The starting design is a helical minibinder of 89 residues that lays its second and third helices against a helix of its target, a BON domain-containing protein from Pseudomonadota. All structures and outcomes described here are computed predictions, with no experimental check.

Target sequence: MKTMTSLTTLALAAALGLGSLASPAQAQTASSSEHSSSMGQAGSDAWITTKVKTELATTKGVSSTDISVQTVDGVVTLTGVLPTKVAVKKAVAAAQSIKGVKSVDDSGLKVK

Starting binder sequence: SIDEEIDEMVDREAERLMNRLKKGFPLFLESIKNKSSKEKKLALSFFGSAYLDSFLDIASKYKSEKKRDALLENIDKLVRFFDNEIENA

This is the structural model for those sequences.
Amino acid sequence: MKTMTSLTTLALAAALGLGSLASPAQAQTASSSEHSSSMGQAGSDAWITTKVKTELATTKGVSSTDISVQTVDGVVTLTGVLPTKVAVKKAVAAAQSIKGVKSVDDSGLKVK
Amino acid sequence: SIDEEIDEMVDREAERLMNRLKKGFPLFLESIKNKSSKEKKLALSFFGSAYLDSFLDIASKYKSEKKRDALLENIDKLVRFFDNEIENA
Repeated sequence: MKTMTSLTTLALAAALGLGSLASPAQAQTASSSEHSSSMGQAGSDAWITTKVKTELATTKGVSSTDISVQTVDGVVTLTGVLPTKVAVKKAVAAAQSIKGVKSVDDSGLKVK
Repeated sequence: SIDEEIDEMVDREAERLMNRLKKGFPLFLESIKNKSSKEKKLALSFFGSAYLDSFLDIASKYKSEKKRDALLENIDKLVRFFDNEIENA
């Protein structure tokens, strides 16, 4: 709780200790970049993925930990097993609501 | 309880990541200050996604739904912060 209250206040004032792109996930993906334009799309796709994951995590009735999210060229692919068709519909709608999403591929979503 | 011990460990993990973000963001901004708008947006997108993906992973570790939802609320605010930074870069 206390770290969450500090997050919004201090994020604007004093974030230190990271070189750009320094994280385990970033190190694995960013090391393969070659061109500015392909990096531009990769950056947009990465940010779209993060926003979709956040939206799924905050959507009632959807277990975001059961859904894998990947984004390529604005196309969001959702994979996983959900308990109901309603959960599937909610997950797709959440992903579609994110700015920058061109389409959602839900062929990998199954109902248990 | 085991669940309370897990949640205390998750609290510490979240705090550590937050402190890293607080220390790193001004240095990150300094490192990109002379980049083009396109390059700044790219750098912010990767920086933001790396941190937010890590926070989302931490949130999923909570046993308490109340604690998980509290962190998710702050994650949502942080997403809006980075979205604004990217748009205005």

Along binder helix 2, L42, S45 and F46 cover a patch around target M39, A42 and G43, and S49 sits against target A46 and W47. Binder L52 packs against target T50, D53 hydrogen-bonds to the same threonine, and L56 meets target K53 and T54. From helix 3, binder V79, F82 and I86 gather around target W47, while L72 rests on target A57. Binder D83 adds a hydrogen bond to that tryptophan and a salt bridge to target K51.

The first variant, D76K in helix 3, raises predicted affinity. The aspartate only grazes target T54, whereas the lysine lies against target T58, plausibly because its longer chain spans a gap that aspartate cannot. The pose adjusts, bringing binder L42 to target G40, L72 to target T58 and I75 to target T54, although V79 leaves target W47. This variant becomes the working design.

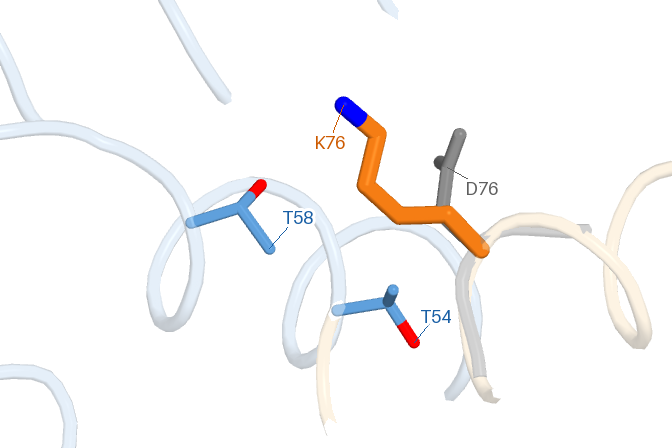
D76K beside target T54 and T58, with the old binder laid onto the new pose, the old side chain gray, the new one orange and target residues blue. These views use one predicted model apiece and draw its polar contacts as dashes; the description keeps to bonds found in a majority of the models.

With R20L in helix 1, predicted affinity stays about the same. The arginine brushes target M4, T5 and S6, and the leucine finds no lasting partner, which suggests that these light contacts contribute little. The working design keeps R20.

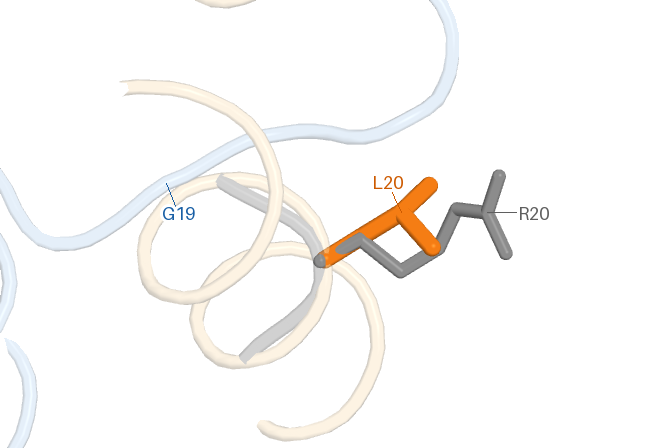
R20L, shown with target G19.

Predicted affinity falls with E13K/F46M/L56M. Binder position 13 is off the interface in both forms. F46, however, covers target M39, A42, G43 and A46, and methionine holds none of them. M56 keeps target T54 but gives up target K53, and binder I75 also loses T54. A flat ring probably suits the shallow surface left by glycine and alanine better than a flexible chain does, though the loss cannot be assigned to one replacement. The variant is set aside.

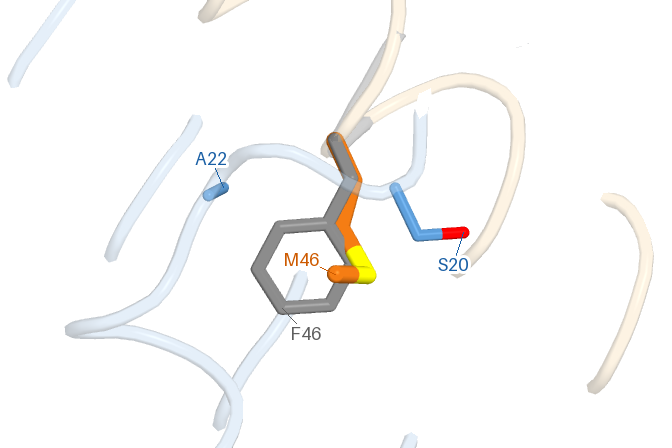
F46M, shown with target S20 and A22.

S45K, in helix 2, brings a rise in predicted affinity. Serine reaches only target G43; lysine keeps that contact, extends along target W47 and hydrogen-bonds to target S44. Its hydrocarbon stem and polar tip seem well matched to an aromatic ring with a hydroxyl nearby. In the shifted pose binder L42 is off target G40 and L52 is off target W47, yet the balance is favorable, and K45 joins K76 in the working design.

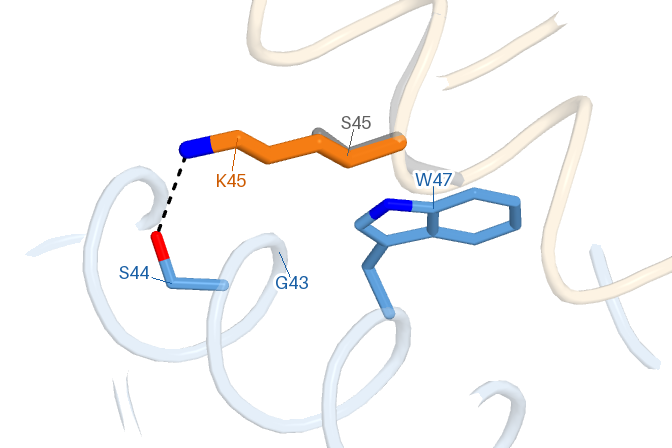
S45K with target G43, S44 and W47.

On replacement V79Y in helix 3, predicted affinity falls sharply. Valine sits against target K51 and T54. Tyrosine retains both, adds target W47 and forms a hydrogen bond to target E55, so the contacts alone do not explain the result. One possibility is that the large ring is costly to accommodate between closely packed helices. V79 stays.

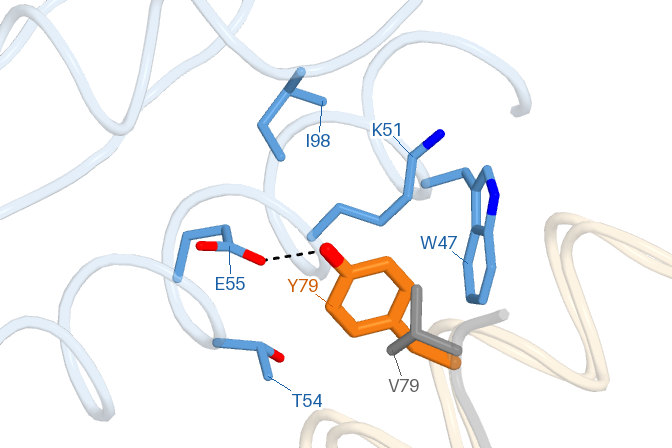
V79Y among target W47, K51, T54, E55 and I98.

Lengthening an acid in the same helix, D83E, leaves predicted affinity essentially level. Glutamate preserves both the hydrogen bond to target W47 and the salt bridge to target K51, so the carboxylate appears to matter more than its exact reach. Added contacts from binder L27 to target L16 and from V79 to target W47 bring no clear benefit, and D83 is retained.

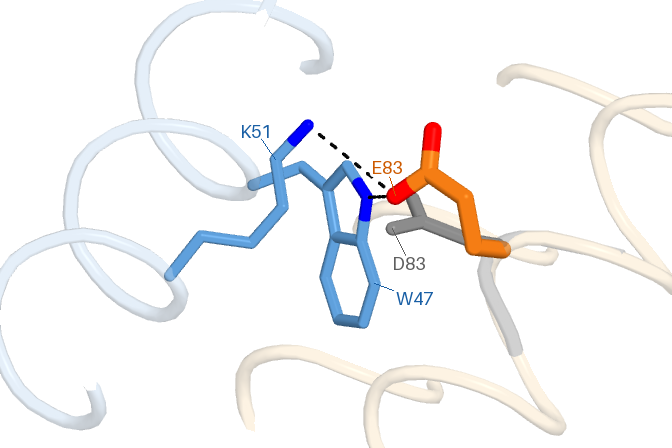
D83E with target W47 and K51.

A50I in helix 2 makes little difference to predicted affinity. Alanine has no stable contact, while isoleucine reaches L7 and A11 near the target's N terminus. The pairing is chemically reasonable but seems to add little, and it is not carried forward.

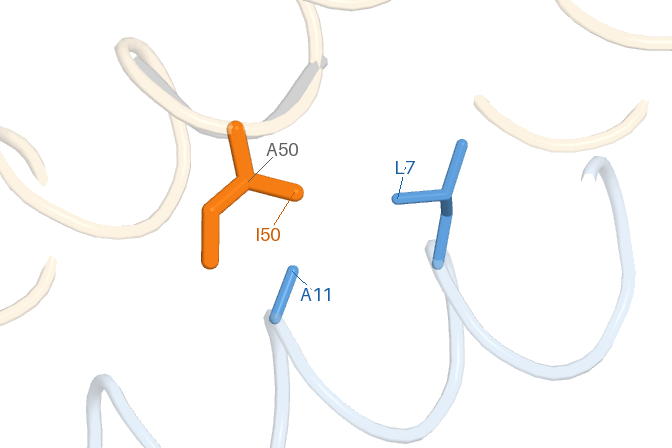
A50I beside target L7 and A11.

R20L recurs, now with K45 present, and predicted affinity again holds steady. Neither side chain engages the target consistently. Binder L17 and Y51 pick up target T8 and L12, respectively, as the pose moves, but the working design remains as it is.

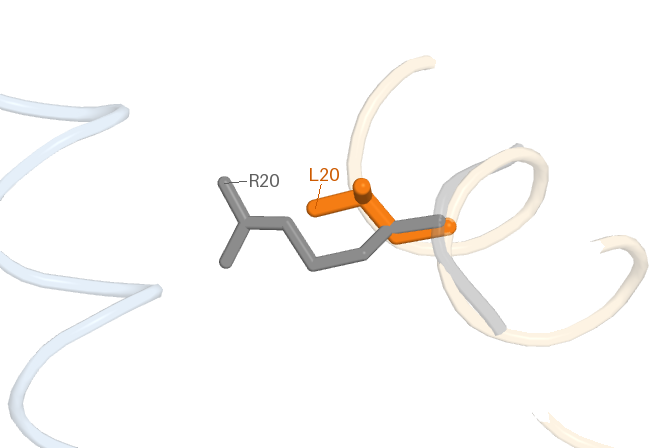
R20L, with no target residue near enough to draw.

For R20K, which conserves the positive charge, predicted affinity is about unchanged. Lysine, like arginine, has no regular partner on the target. Together with the leucine variants, this suggests a tolerant position outside the interface. Arginine is kept.

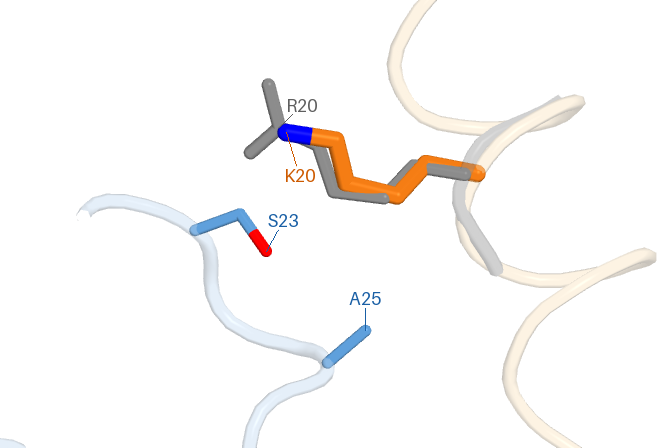
R20K, shown with target S23 and A25.

K22L, also in helix 1, has no appreciable effect on predicted affinity. Where lysine makes no persistent contact, leucine settles against target A13, A14 and L18. As at binder position 50, extra hydrophobic contact with the target's N-terminal region goes unrewarded, and the replacement is not adopted.

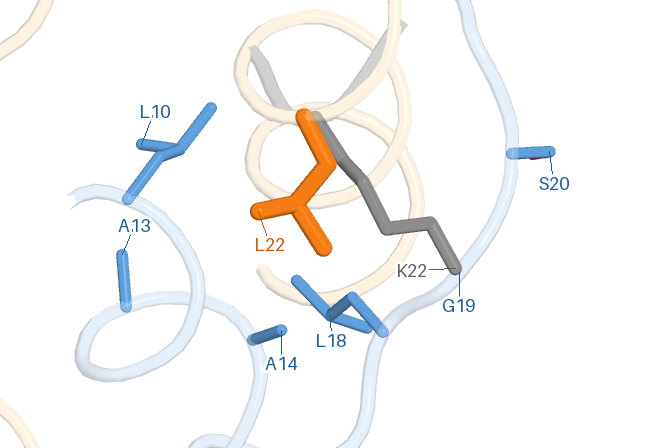
K22L with nearby target residues, including A13, A14 and L18.

The combination F47I/L52F/Y62F lowers predicted affinity. Binder I47 gains target L12, F52 adds target W47 to the T50 contact that leucine makes, and loop position 62 remains clear of the target. Binder D53 and K76 also form salt bridges with target K53 and E55, respectively, while target T54 gains binder K76 and loses I75. These mostly added contacts do not account for the fall. Bulk at position 52 or altered packing within the binder could be responsible, but the variant does not separate them. None of the three is kept.

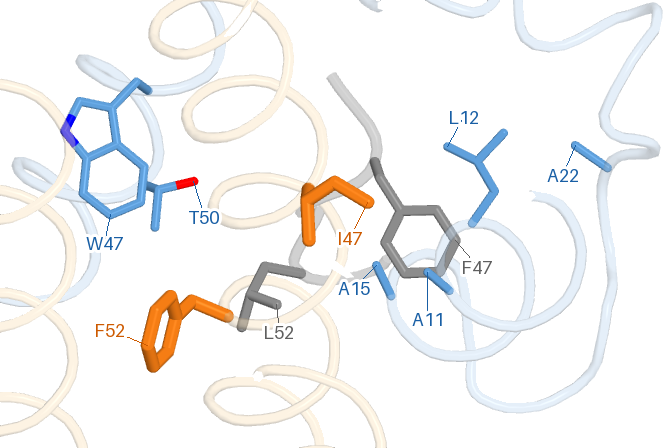
F47I and L52F with target residues including L12, W47 and T50.

Predicted affinity rises with K22A/L42I/L52V. Binder A22 lightly skims target A14 and A15, where lysine has no steady contact. I42 holds target M39, as leucine does, and adds target G40; V52 holds target T50 and adds W47. Binder D53 now also packs against target T50 and V79 regains target W47, although I75 loses target T54. Compact, beta-branched side chains may let helix 2 seat more snugly, but the credit belongs to the set. Reaching the tryptophan from position 52 is no guarantee, since phenylalanine does so too. All three replacements enter the working design.

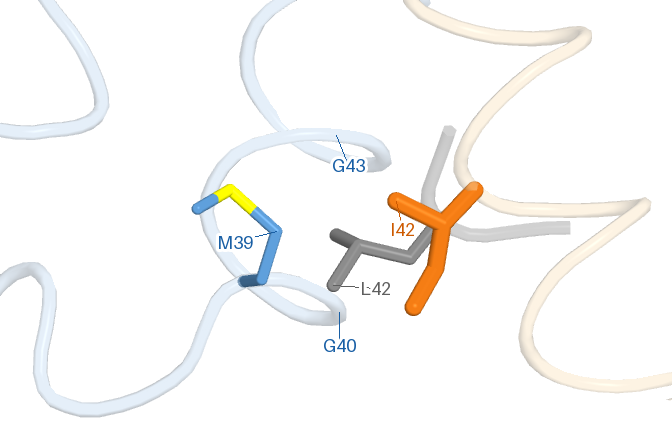
L42I with target M39, G40 and G43.

After F25W in helix 1, predicted affinity is much as before. Phenylalanine makes glancing contact with target A14, A15 and G17, and the larger tryptophan maintains none of it. That contact appears dispensable, and the working design keeps F25.

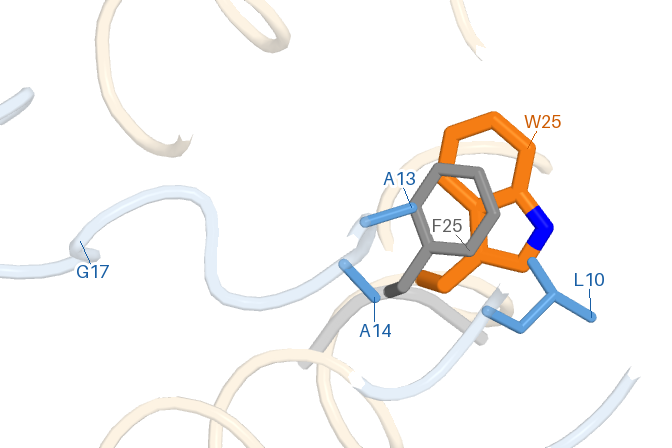
F25W, shown with target L10, A13, A14 and G17.

L21Y/F47Y/Y51M leaves predicted affinity roughly where it is. Binder position 21 trades packing against target A15 for a faint touch on target L21 and S23. Of the two previously unengaged binder positions, Y47 meets target P24 and A27, and M51 grazes target A14. These exchanges all lie outside the main target helix, which may be why they count for little. The variant is not taken up.

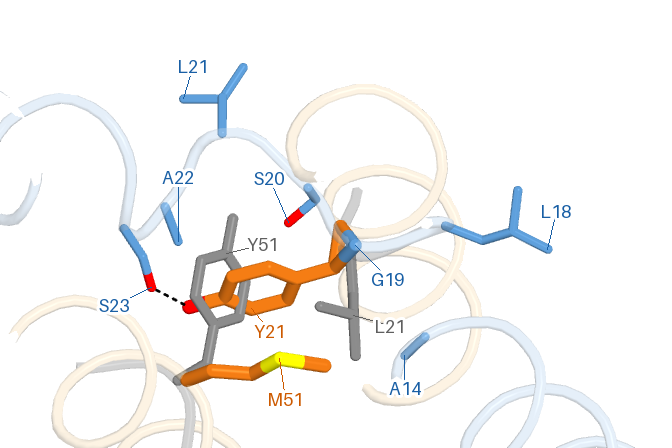
L21Y and Y51M with target residues including A14, L21 and S23.

A22V/G48D/F82T produces a steep fall in predicted affinity. Binder V22 meets target L10 in place of alanine's light contacts. D48 presses against target W47, which glycine scarcely reaches, and T82 still touches that ring but offers much less surface than phenylalanine. Binder V52 loses the tryptophan, and new contacts elsewhere, including a salt bridge from binder E87 to target K99, do not compensate. A likely reading is that a charge beside the indole and the loss of an aromatic neighbor spoil its nonpolar surroundings, although neither effect is isolated. The working design is unchanged.

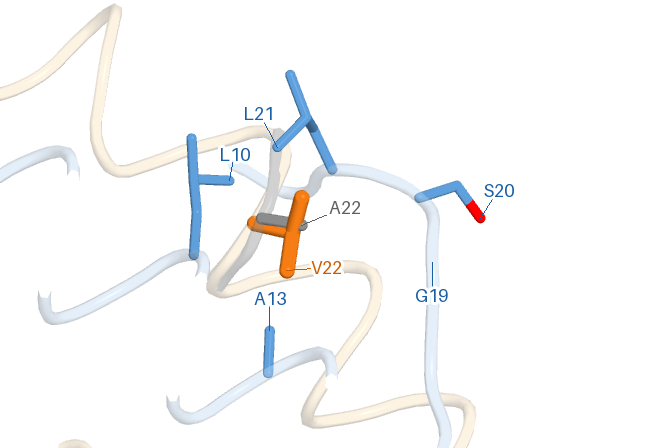
A22V with nearby target residues, including L10 and A13.

With M18F/K45Q/S49P, predicted affinity falls a long way. Binder position 18 makes only marginal contact either way. Q45 keeps target G43 and the hydrogen bond to target S44, but lacks lysine's packing against W47. P49 touches target A46 and W47 yet cannot supply serine's hydrogen bonds to their backbone. Binder I42 also loses target M39 and G40, and F46 loses target A42, though D53 gains a salt bridge to target K53. Proline in mid-helix may distort this whole stretch, but its share of the loss is uncertain. The variant is dropped.

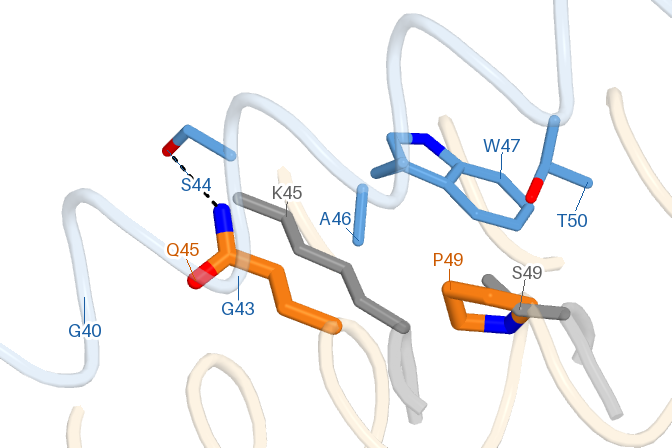
K45Q and S49P with target residues including G43, S44, A46 and W47.

F47Y/Y51Q/D53V gives about the same predicted affinity as the working design. Binder positions 47 and 51 have no stable target contact before or after. Valine at 53 gives up the hydrogen bond to target T50 and only just reaches that residue. The bond may be dispensable, but the binder adopts a different pose here, so the comparison says little about its worth in the earlier one. These replacements are not retained.

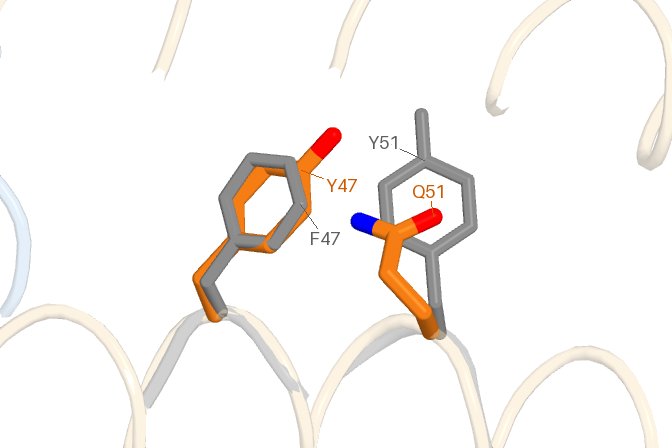
Y51Q and F47Y, with no target residue near enough to draw.

The best design overall is therefore K22A/L42I/S45K/L52V/D76K. Its predicted affinity is far above that of the start, and its interface is modelled with confidence.

Final binder sequence: SIDEEIDEMVDREAERLMNRLAKGFPLFLESIKNKSSKEKKIALKFFGSAYVDSFLDIASKYKSEKKRDALLENIKKLVRFFDNEIENA

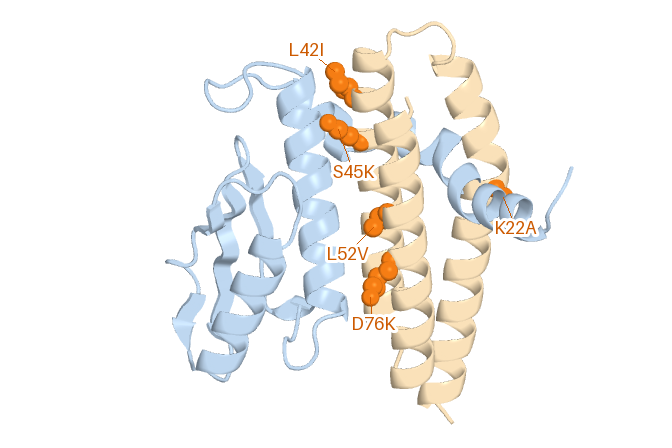
The whole final complex, with the target pale blue, the binder pale orange and side chains that differ from the start as orange spheres.

The predictions favor a binder that fits closely along the target helix from M39 to T58, with W47 at the center. Binder V52, V79, F82 and I86 give that tryptophan nonpolar surroundings, and an acid at 83, either aspartate or glutamate, links it to target K51. Lysine is favored over the shorter starting residue at binder position 45, where it spans target G43, S44 and W47, and at 76, where it reaches target T58; these are the gains supported by single replacements. Evidence from combined replacements points to isoleucine at 42 and an aromatic ring at 46 over the target's M39 patch, a small hydrogen-bonding residue at 49, and a compact hydrophobic one at 52.

The predictions disfavor tyrosine at binder position 79. With less certainty, because they come in combinations, they also argue against methionine at 46, an acid at 48, proline at 49, a large ring at 52 and a small polar residue at 82. Extra contacts with the target's N-terminal region bring no clear gain on their own, so the modelled advantage lies in how well helices 2 and 3 fit the surface around target W47.